# Substitutions in a minibinder against a putative carbohydrate-binding module

The target is the glycosyl hydrolase family 98 putative carbohydrate-binding module domain-containing protein from Porticoccus sp.

Target sequence: MADERQIATAQGNGDSTGVELQRFAHLHDSHLRTLFVNGTFAGATVKFQISIDDVTYFDVSGADAITAKTLTNVEFRAPFVRINVAGGGGTEAIDAWLV

Starting minibinder: SAESIIDRIVAAIGGDDKAAVAAVQNFINRVVKKAGLSLDDEVSDEEIVEMLYEELENSSSGTALLEALGVDNWDKFWEVLDS

Here is the predicted structure of the unmutated complex.
Amino acid sequence: MADERQIATAQGNGDSTGVELQRFAHLHDSHLRTLFVNGTFAGATVKFQISIDDVTYFDVSGADAITAKTLTNVEFRAPFVRINVAGGGGTEAIDAWLV
Amino acid sequence: SAESIIDRIVAAIGGDDKAAVAAVQNFINRVVKKAGLSLDDEVSDEEIVEMLYEELENSSSGTALLEALGVDNWDKFWEVLDS
């Protein structure tokens, strides 16, 4: 895969900055990616989210209830991605990658 | 034809999801009418899919459809377009 991206670095409670993937117009050929989530969860729940416009974000089934180190496949068709972190106790710091 | 594509998408989503079916029908009908066509016109499926693809590059159109379908049905919609 040529488009490995870190999509969050030490993200606390809240929404990470949206990351634009370069393949929206060609997503029909390759839309299956691997999501890696790690870091300090401190009770947080992490959601992988996608968006067409980097304004309205949608949860992805199978990656919307992450509470610990996770490596999972995600299938989606949108140019923007981010994570949402919620319920952390104040020391949460989440790292996430698409590979 | 556009009618053929709608039928395939409805089969993939499941006809019992009335809101999703209506959203697909409304979206495709709107795109086809913009092109001056009817749903049953004998236009190749490939040509119809290209029209749909071009409309989905418009972020407001894509966001509205994704919101109406939900992510799972959005994926099924795209699977039919890619087939």

All structures and outcomes here are computed predictions, not laboratory measurements.

## Trial 1

What happens when the starting binder receives Y53N in helix 3 and T63K in helix 4?

The modelled interface deteriorates, so the starting design remains the current lead. Binder Tyr53 originally hydrogen-bonds to target His28, while binder Thr63 rests against target Thr56 and Phe58. The variant cannot be placed reliably on the target. A long, charged lysine may fit poorly in the threonine's place, but either substitution could be responsible.

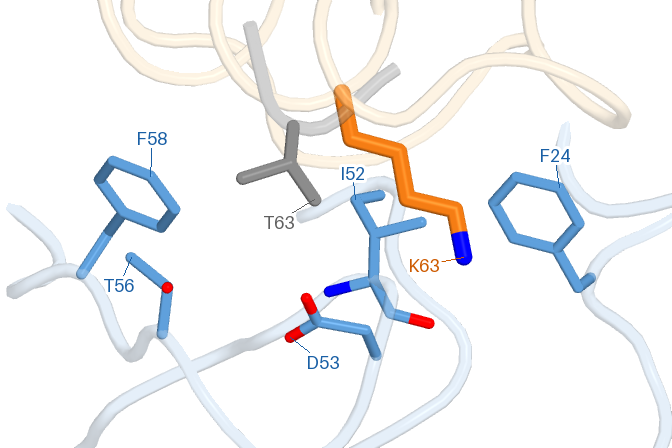
T63K laid onto the earlier pose, with the old side chain gray, the new one orange and target residues, including Thr56 and Phe58, blue. Only one of the repeated predictions is pictured each time, with dashes for its possible hydrogen bonds; the text follows the consensus of the predictions, so the two can differ.

## Trial 2

How does the binder fare with Y53L in helix 3 and G62A in helix 4?

The modelled interface improves, and both substitutions are carried forward. Binder Leu53 gives up the tyrosine's hydrogen bond to target His28 and finds no stable partner. Binder Ala62 packs against target Ile52, which the glycine only grazes. The added methyl group may fill a small hydrophobic gap and steady the helix, though neither substitution can be credited alone.

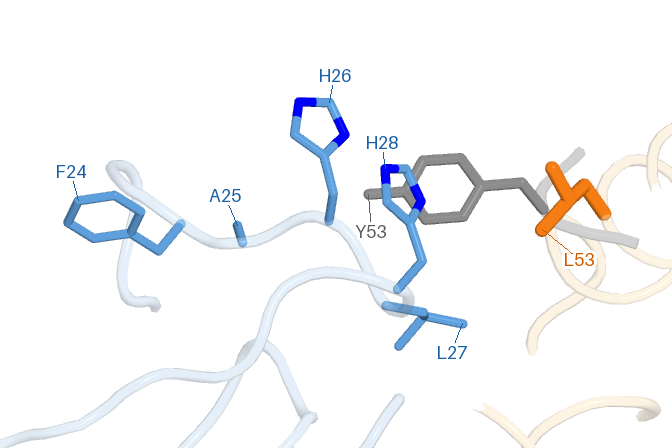
Y53L beside the target stretch from Phe24 to His28.

## Trial 3

Does shortening an acidic side chain in helix 4, through E67D, make a difference?

The modelled interface is essentially unchanged, and the current lead keeps Glu67. Either side chain lies against target Phe58, suggesting that this contact does not need glutamate's extra reach. Elsewhere, binder Asp82 loses its packing against target His28 at no evident cost.

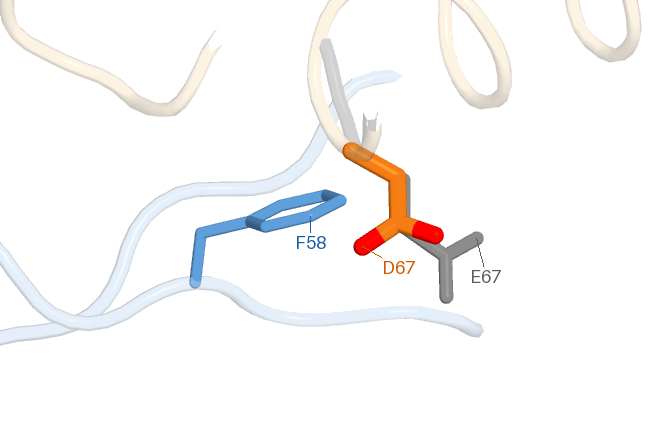
E67D next to target Phe58.

## Trial 4

What does V71Y, which puts an aromatic ring in helix 5, do?

It makes the modelled interface deteriorate, so Val71 stays. The valine contacts target Ile50. Tyrosine keeps that contact, reaches target Val60, Glu75 and Phe76, and hydrogen-bonds to the backbone of that glutamate. Binder Asp72 also gains a hydrogen bond to target Ser61, and binder Asp75 a salt bridge to target Arg77. These gains do not explain the outcome; perhaps accommodating the ring strains the overall fit.

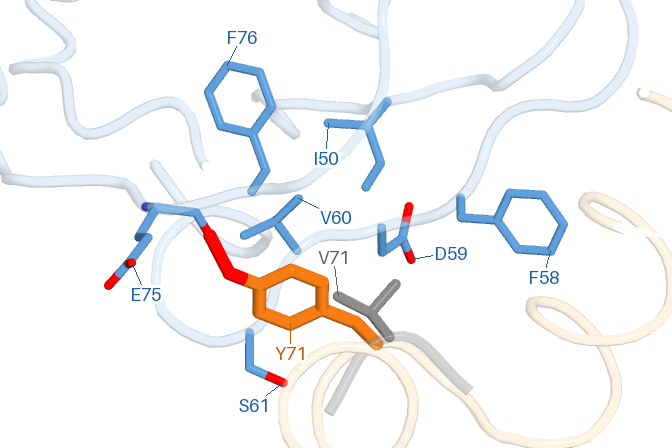
V71Y among target residues including Ile50, Val60, Glu75 and Phe76.

## Trial 5

What follows from W74M in helix 5?

The modelled interface deteriorates sharply, and the substitution is dropped. Binder Trp74 packs against target Ile52 and hydrogen-bonds to the backbone of target Arg77. With methionine, no dependable binding arrangement emerges. Methionine is hydrophobic but has neither the broad, rigid ring nor its NH donor, and either could be what this site needs.

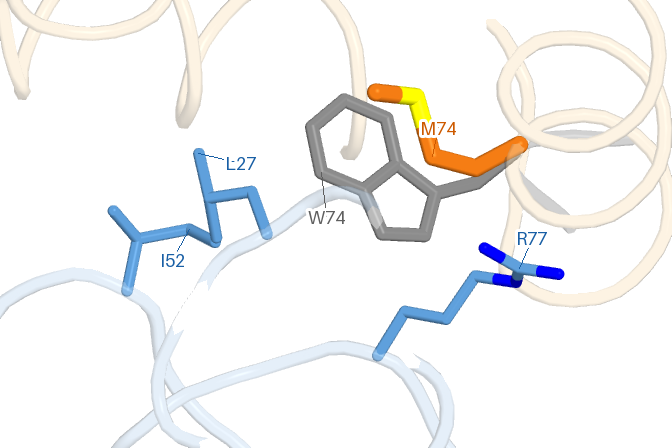
W74M overlaid on the earlier pose, with target Leu27, Ile52 and Arg77.

## Trial 6

E67I in helix 4 and D82Q in helix 5 each remove a negative charge. What is their joint effect?

The modelled interface deteriorates greatly, and neither is kept. In the current lead, Glu67 lies against target Phe58, while binder Asp82 touches target His28 and forms a salt bridge with target Arg77. The variant's placement is uncertain. Neutral glutamine cannot preserve that charge pair, a plausible cost, but the isoleucine may contribute too.

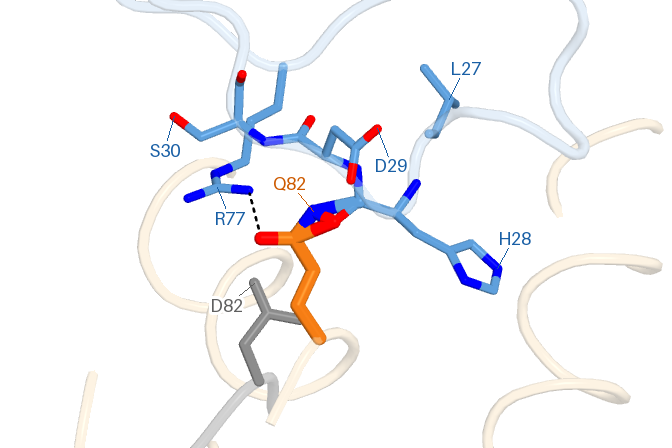
D82Q with target residues including His28 and Arg77.

## Trial 7

How does helix 4 respond to the added bulk of A62V?

A large deterioration of the modelled interface follows, so Ala62 is retained. Its methyl group sits against target Ile52, whereas the valine variant has no trustworthy pose. The space may be too tight for a branched side chain, and valine also favors helices less than alanine does.

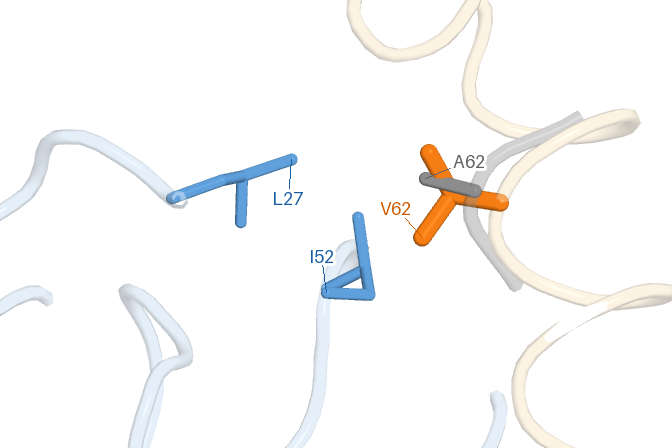
A62V superimposed on the earlier pose, near target Leu27 and Ile52.

## Trial 8

What comes of V71L, a longer aliphatic side chain in helix 5?

The modelled interface deteriorates, leaving the current lead as it is. Binder Leu71 keeps the valine's contact with target Ile50 and extends to target Val60. As with tyrosine, touching more of the target brings no benefit, which suggests that this position suits a compact side chain.

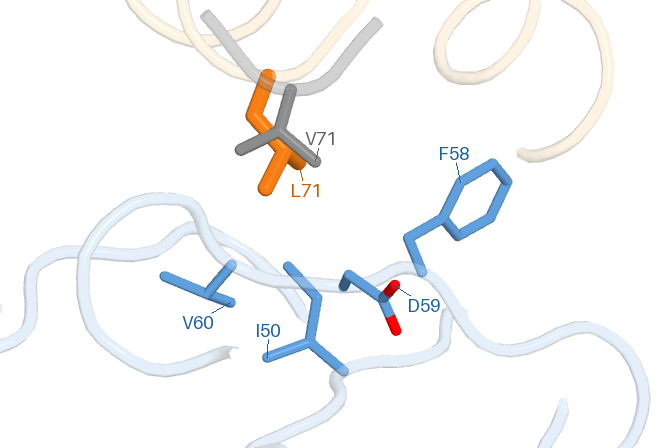
V71L with target Ile50, Phe58, Asp59 and Val60.

## Trial 9

W78F exchanges one aromatic side chain for another in helix 5. Does it matter?

The modelled interface holds about level, and the substitution is not adopted. In the current lead, Trp78 packs against target Leu27, His28 and Arg77, and phenylalanine meets the same residues. Tryptophan's larger ring system and NH group therefore seem dispensable here.

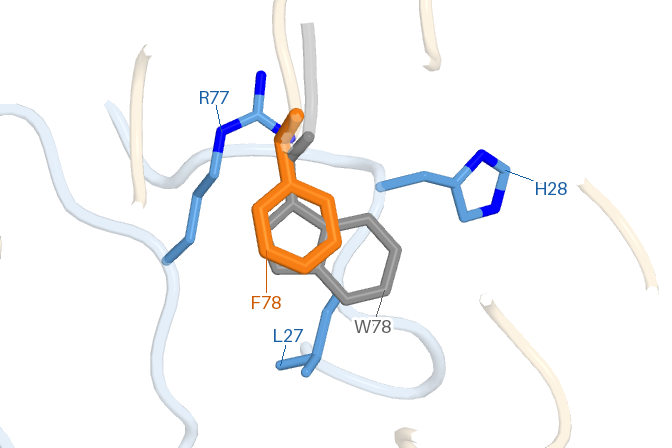
W78F beside target Leu27, His28 and Arg77.

## Trial 10

What happens when D75N turns an acid in helix 5 into an amide?

The modelled interface improves, and Asn75 joins the current lead. Binder Asp75 only brushes target Glu75 and Arg77, whereas asparagine packs against that glutamate and hydrogen-bonds to its backbone. The likely advantage is that an amide of similar size can donate a hydrogen bond and approach an acidic residue without repulsion.

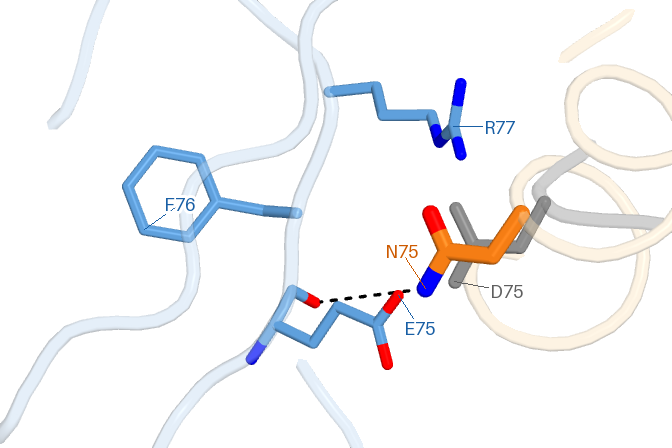
D75N alongside target Glu75, Phe76 and Arg77.

## Trial 11

What is the effect of S59P in helix 4?

Little changes in the modelled interface, and the binder keeps Ser59. Serine and proline both make only glancing contact with target Ile52 and Asp53. Proline often disrupts helices, but this peripheral position appears to tolerate it.

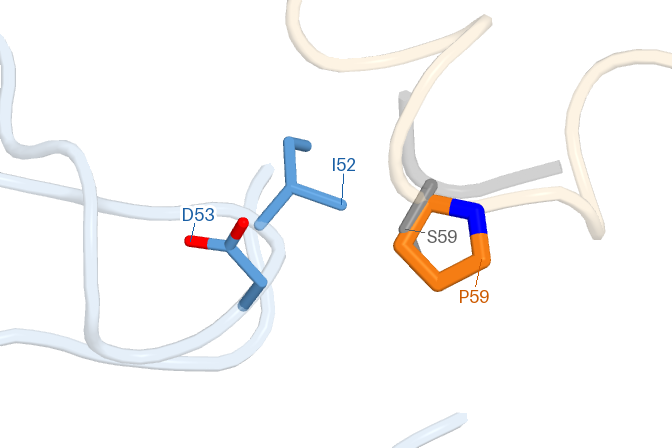
S59P near target Ile52 and Asp53.

## Trial 12

How does the design fare with E79D in helix 5?

The modelled interface stays much the same, so Glu79 remains. Binder Asp79 gains a salt bridge to target Arg77 but, like the glutamate, sits near the negative charge of target Glu75. The new pairing may be worth little, since salt bridges often barely repay the cost of displacing water.

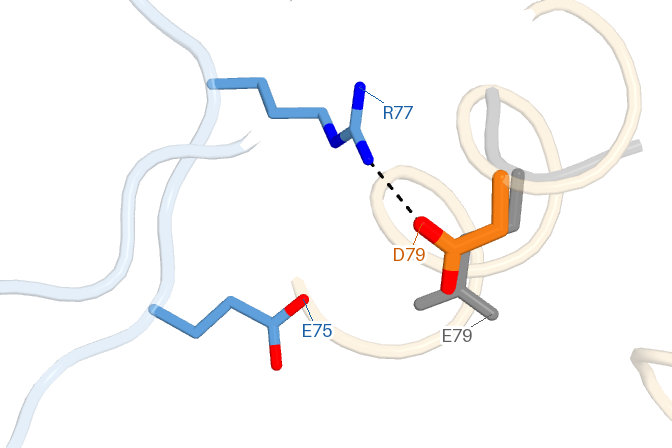
E79D with target Glu75 and Arg77.

## Trial 13

What results from placing an aromatic ring in helix 4 with T63F?

The modelled interface deteriorates severely, and Thr63 is kept. Phenylalanine preserves the threonine's contacts with target Thr56 and Phe58 and adds target Ile52, while binder Asp82 loses contact with target His28. The ring may be too bulky for this spot, shifting the binder enough to disturb packing elsewhere.

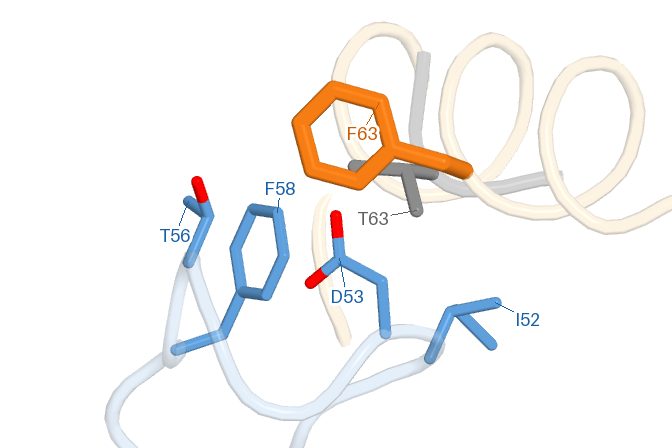
T63F among target Ile52, Asp53, Thr56 and Phe58.

## Trial 14

What happens when W78L replaces an aromatic side chain in helix 5 with an aliphatic one?

This substitution improves the modelled interface and is carried forward. Binder Leu78 keeps the contact with target Arg77 and trades target Leu27 and His28 for His26. In helix 3, binder Leu56 gains a backbone hydrogen bond to target His26, and binder Glu57 settles against target Phe24 and Leu27. Binder Asp82 loses its contact with target His28. The smaller leucine plausibly lets helix 3 sit closer to the target.

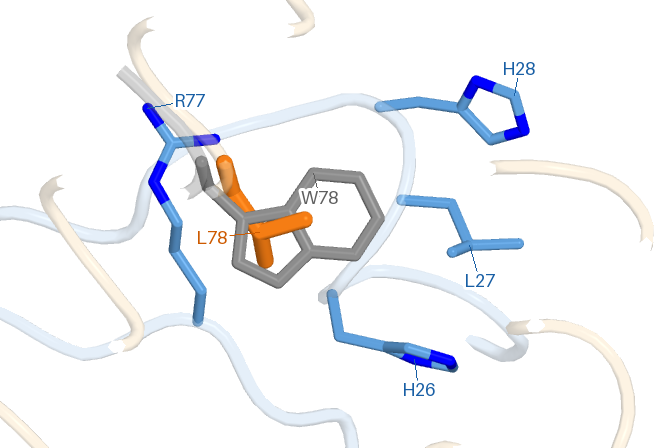
W78L beside target His26, Leu27, His28 and Arg77.

## Trial 15

L53I moves a side-chain branch point in helix 3. What effect does that have?

The modelled interface deteriorates, and Leu53 stays. The leucine only skims target Leu27, and isoleucine makes no lasting contact. Other binder residues lose more: Leu56 its hydrogen bond to target His26, Glu57 its contact with target Leu27, and Trp74 its packing against target His26. Branching nearer the backbone may alter how helix 3 sits, so position 53 probably acts indirectly.

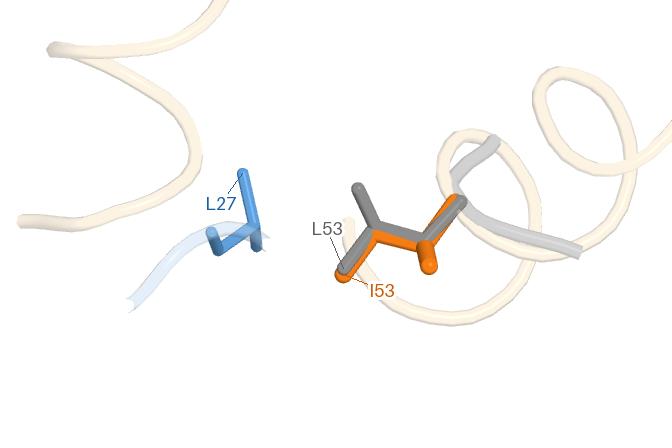
L53I near target Leu27.

## Trial 16

What does a polar ring in helix 5, introduced by L78H, do?

With histidine the modelled interface deteriorates, so the current lead retains Leu78. Binder His78 still touches target Arg77 but lacks the leucine's contact with target His26. Together with the tryptophan and phenylalanine results, this suggests that an aliphatic shape fits here better than a flat ring.

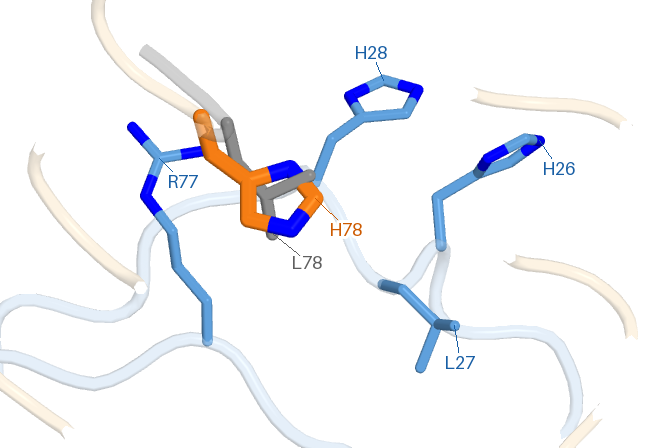
L78H with target His26, Leu27, His28 and Arg77.

## Trial 17

How does shortening an acid in helix 3, through E57D, play out?

The modelled interface deteriorates, and Glu57 is retained. The glutamate lies against target Phe24 and Leu27, while aspartate has no consistent partner. Target His26 also loses its hydrogen bond with binder Leu56 and its packing with binder Trp74. Since the charge is unchanged, glutamate's extra methylene probably supplies useful reach and packing surface.

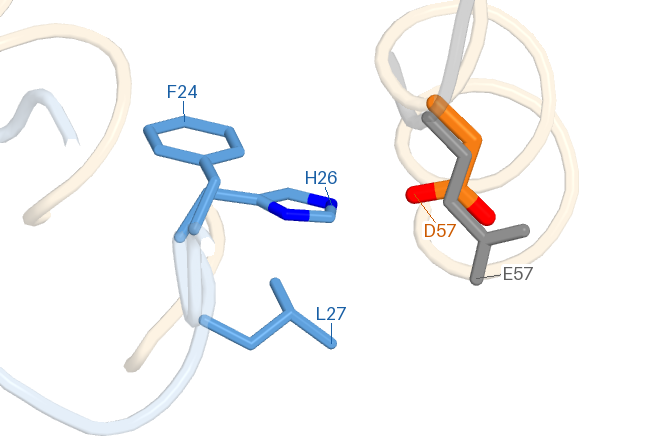
E57D near target Phe24, His26 and Leu27.

## Trial 18

What is the outcome of W74Q, which places an amide in helix 5?

The modelled interface deteriorates steeply, and the substitution is discarded. In the current lead, Trp74 packs against target His26 and hydrogen-bonds to the backbone of target Arg77. The glutamine variant cannot be positioned with confidence. Glutamine offers a donor and methionine a hydrophobic surface, yet neither replaces tryptophan, which may be needed because it combines both in a rigid shape.

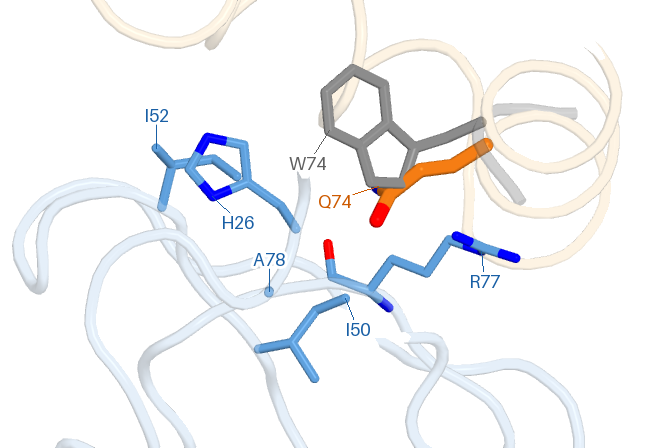
W74Q laid onto the earlier pose, with target residues including His26, Ile52 and Arg77.

## Trial 19

What happens when E57W in helix 3 is combined with N75E in helix 5?

The modelled interface deteriorates by a wide margin, and neither substitution is kept. Binder Trp57 retains contact with target Phe24 and Leu27 and adds Ala25. The binder's new Glu75 gives up the hydrogen bond to the backbone of target Glu75, instead packing against target Phe76 and Arg77 and bonding to the latter's backbone. Binder Leu78 loses contact with target His26. Added bulk or renewed charge repulsion could be responsible, but the two cannot be separated.

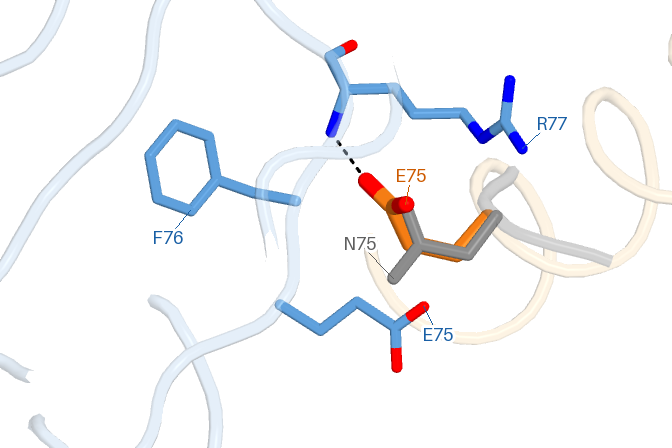
N75E alongside target Glu75, Phe76 and Arg77.

## What this target wants from a binder

The best design overall comes from trial 14 and carries Y53L, G62A, D75N and W78L. Its modelled interface is greatly improved over the start and is predicted with confidence.

Final sequence: SAESIIDRIVAAIGGDDKAAVAAVQNFINRVVKKAGLSLDDEVSDEEIVEMLLEELENSSSATALLEALGVDNWNKFLEVLDS

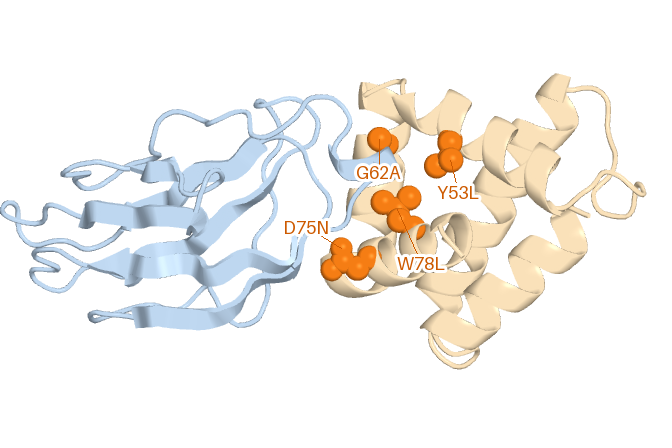
The final complex, with the target pale blue, the binder pale orange and the side chains that differ from the start as orange spheres.

In binder helix 5, the predictions favor Trp74, which packs against target His26 and bonds to the backbone of target Arg77, and a neutral Asn75, which bonds to the backbone of target Glu75. They also favor a compact Val71 against target Ile50 and an aliphatic Leu78 against target His26 and Arg77. Binder Asp82 supplies a salt bridge to that arginine, although its value is never tested alone.

In binder helix 4, they favor small side chains at Ala62, facing target Ile52, and Thr63, facing target Thr56 and Phe58. Binder Leu66, never varied, covers target Ile52 and Phe58. In helix 3, they favor the reach of Glu57 toward target Phe24 and Leu27, and leucine over isoleucine at position 53, which preserves the backbone hydrogen bond from binder Leu56 to target His26.

The predictions tolerate aspartate at binder positions 67 and 79 and proline at 59. They disfavor replacing Trp74, shortening Glu57, putting a ring at position 78, or enlarging positions 62, 63 and 71, even when the larger side chain touches more of the target.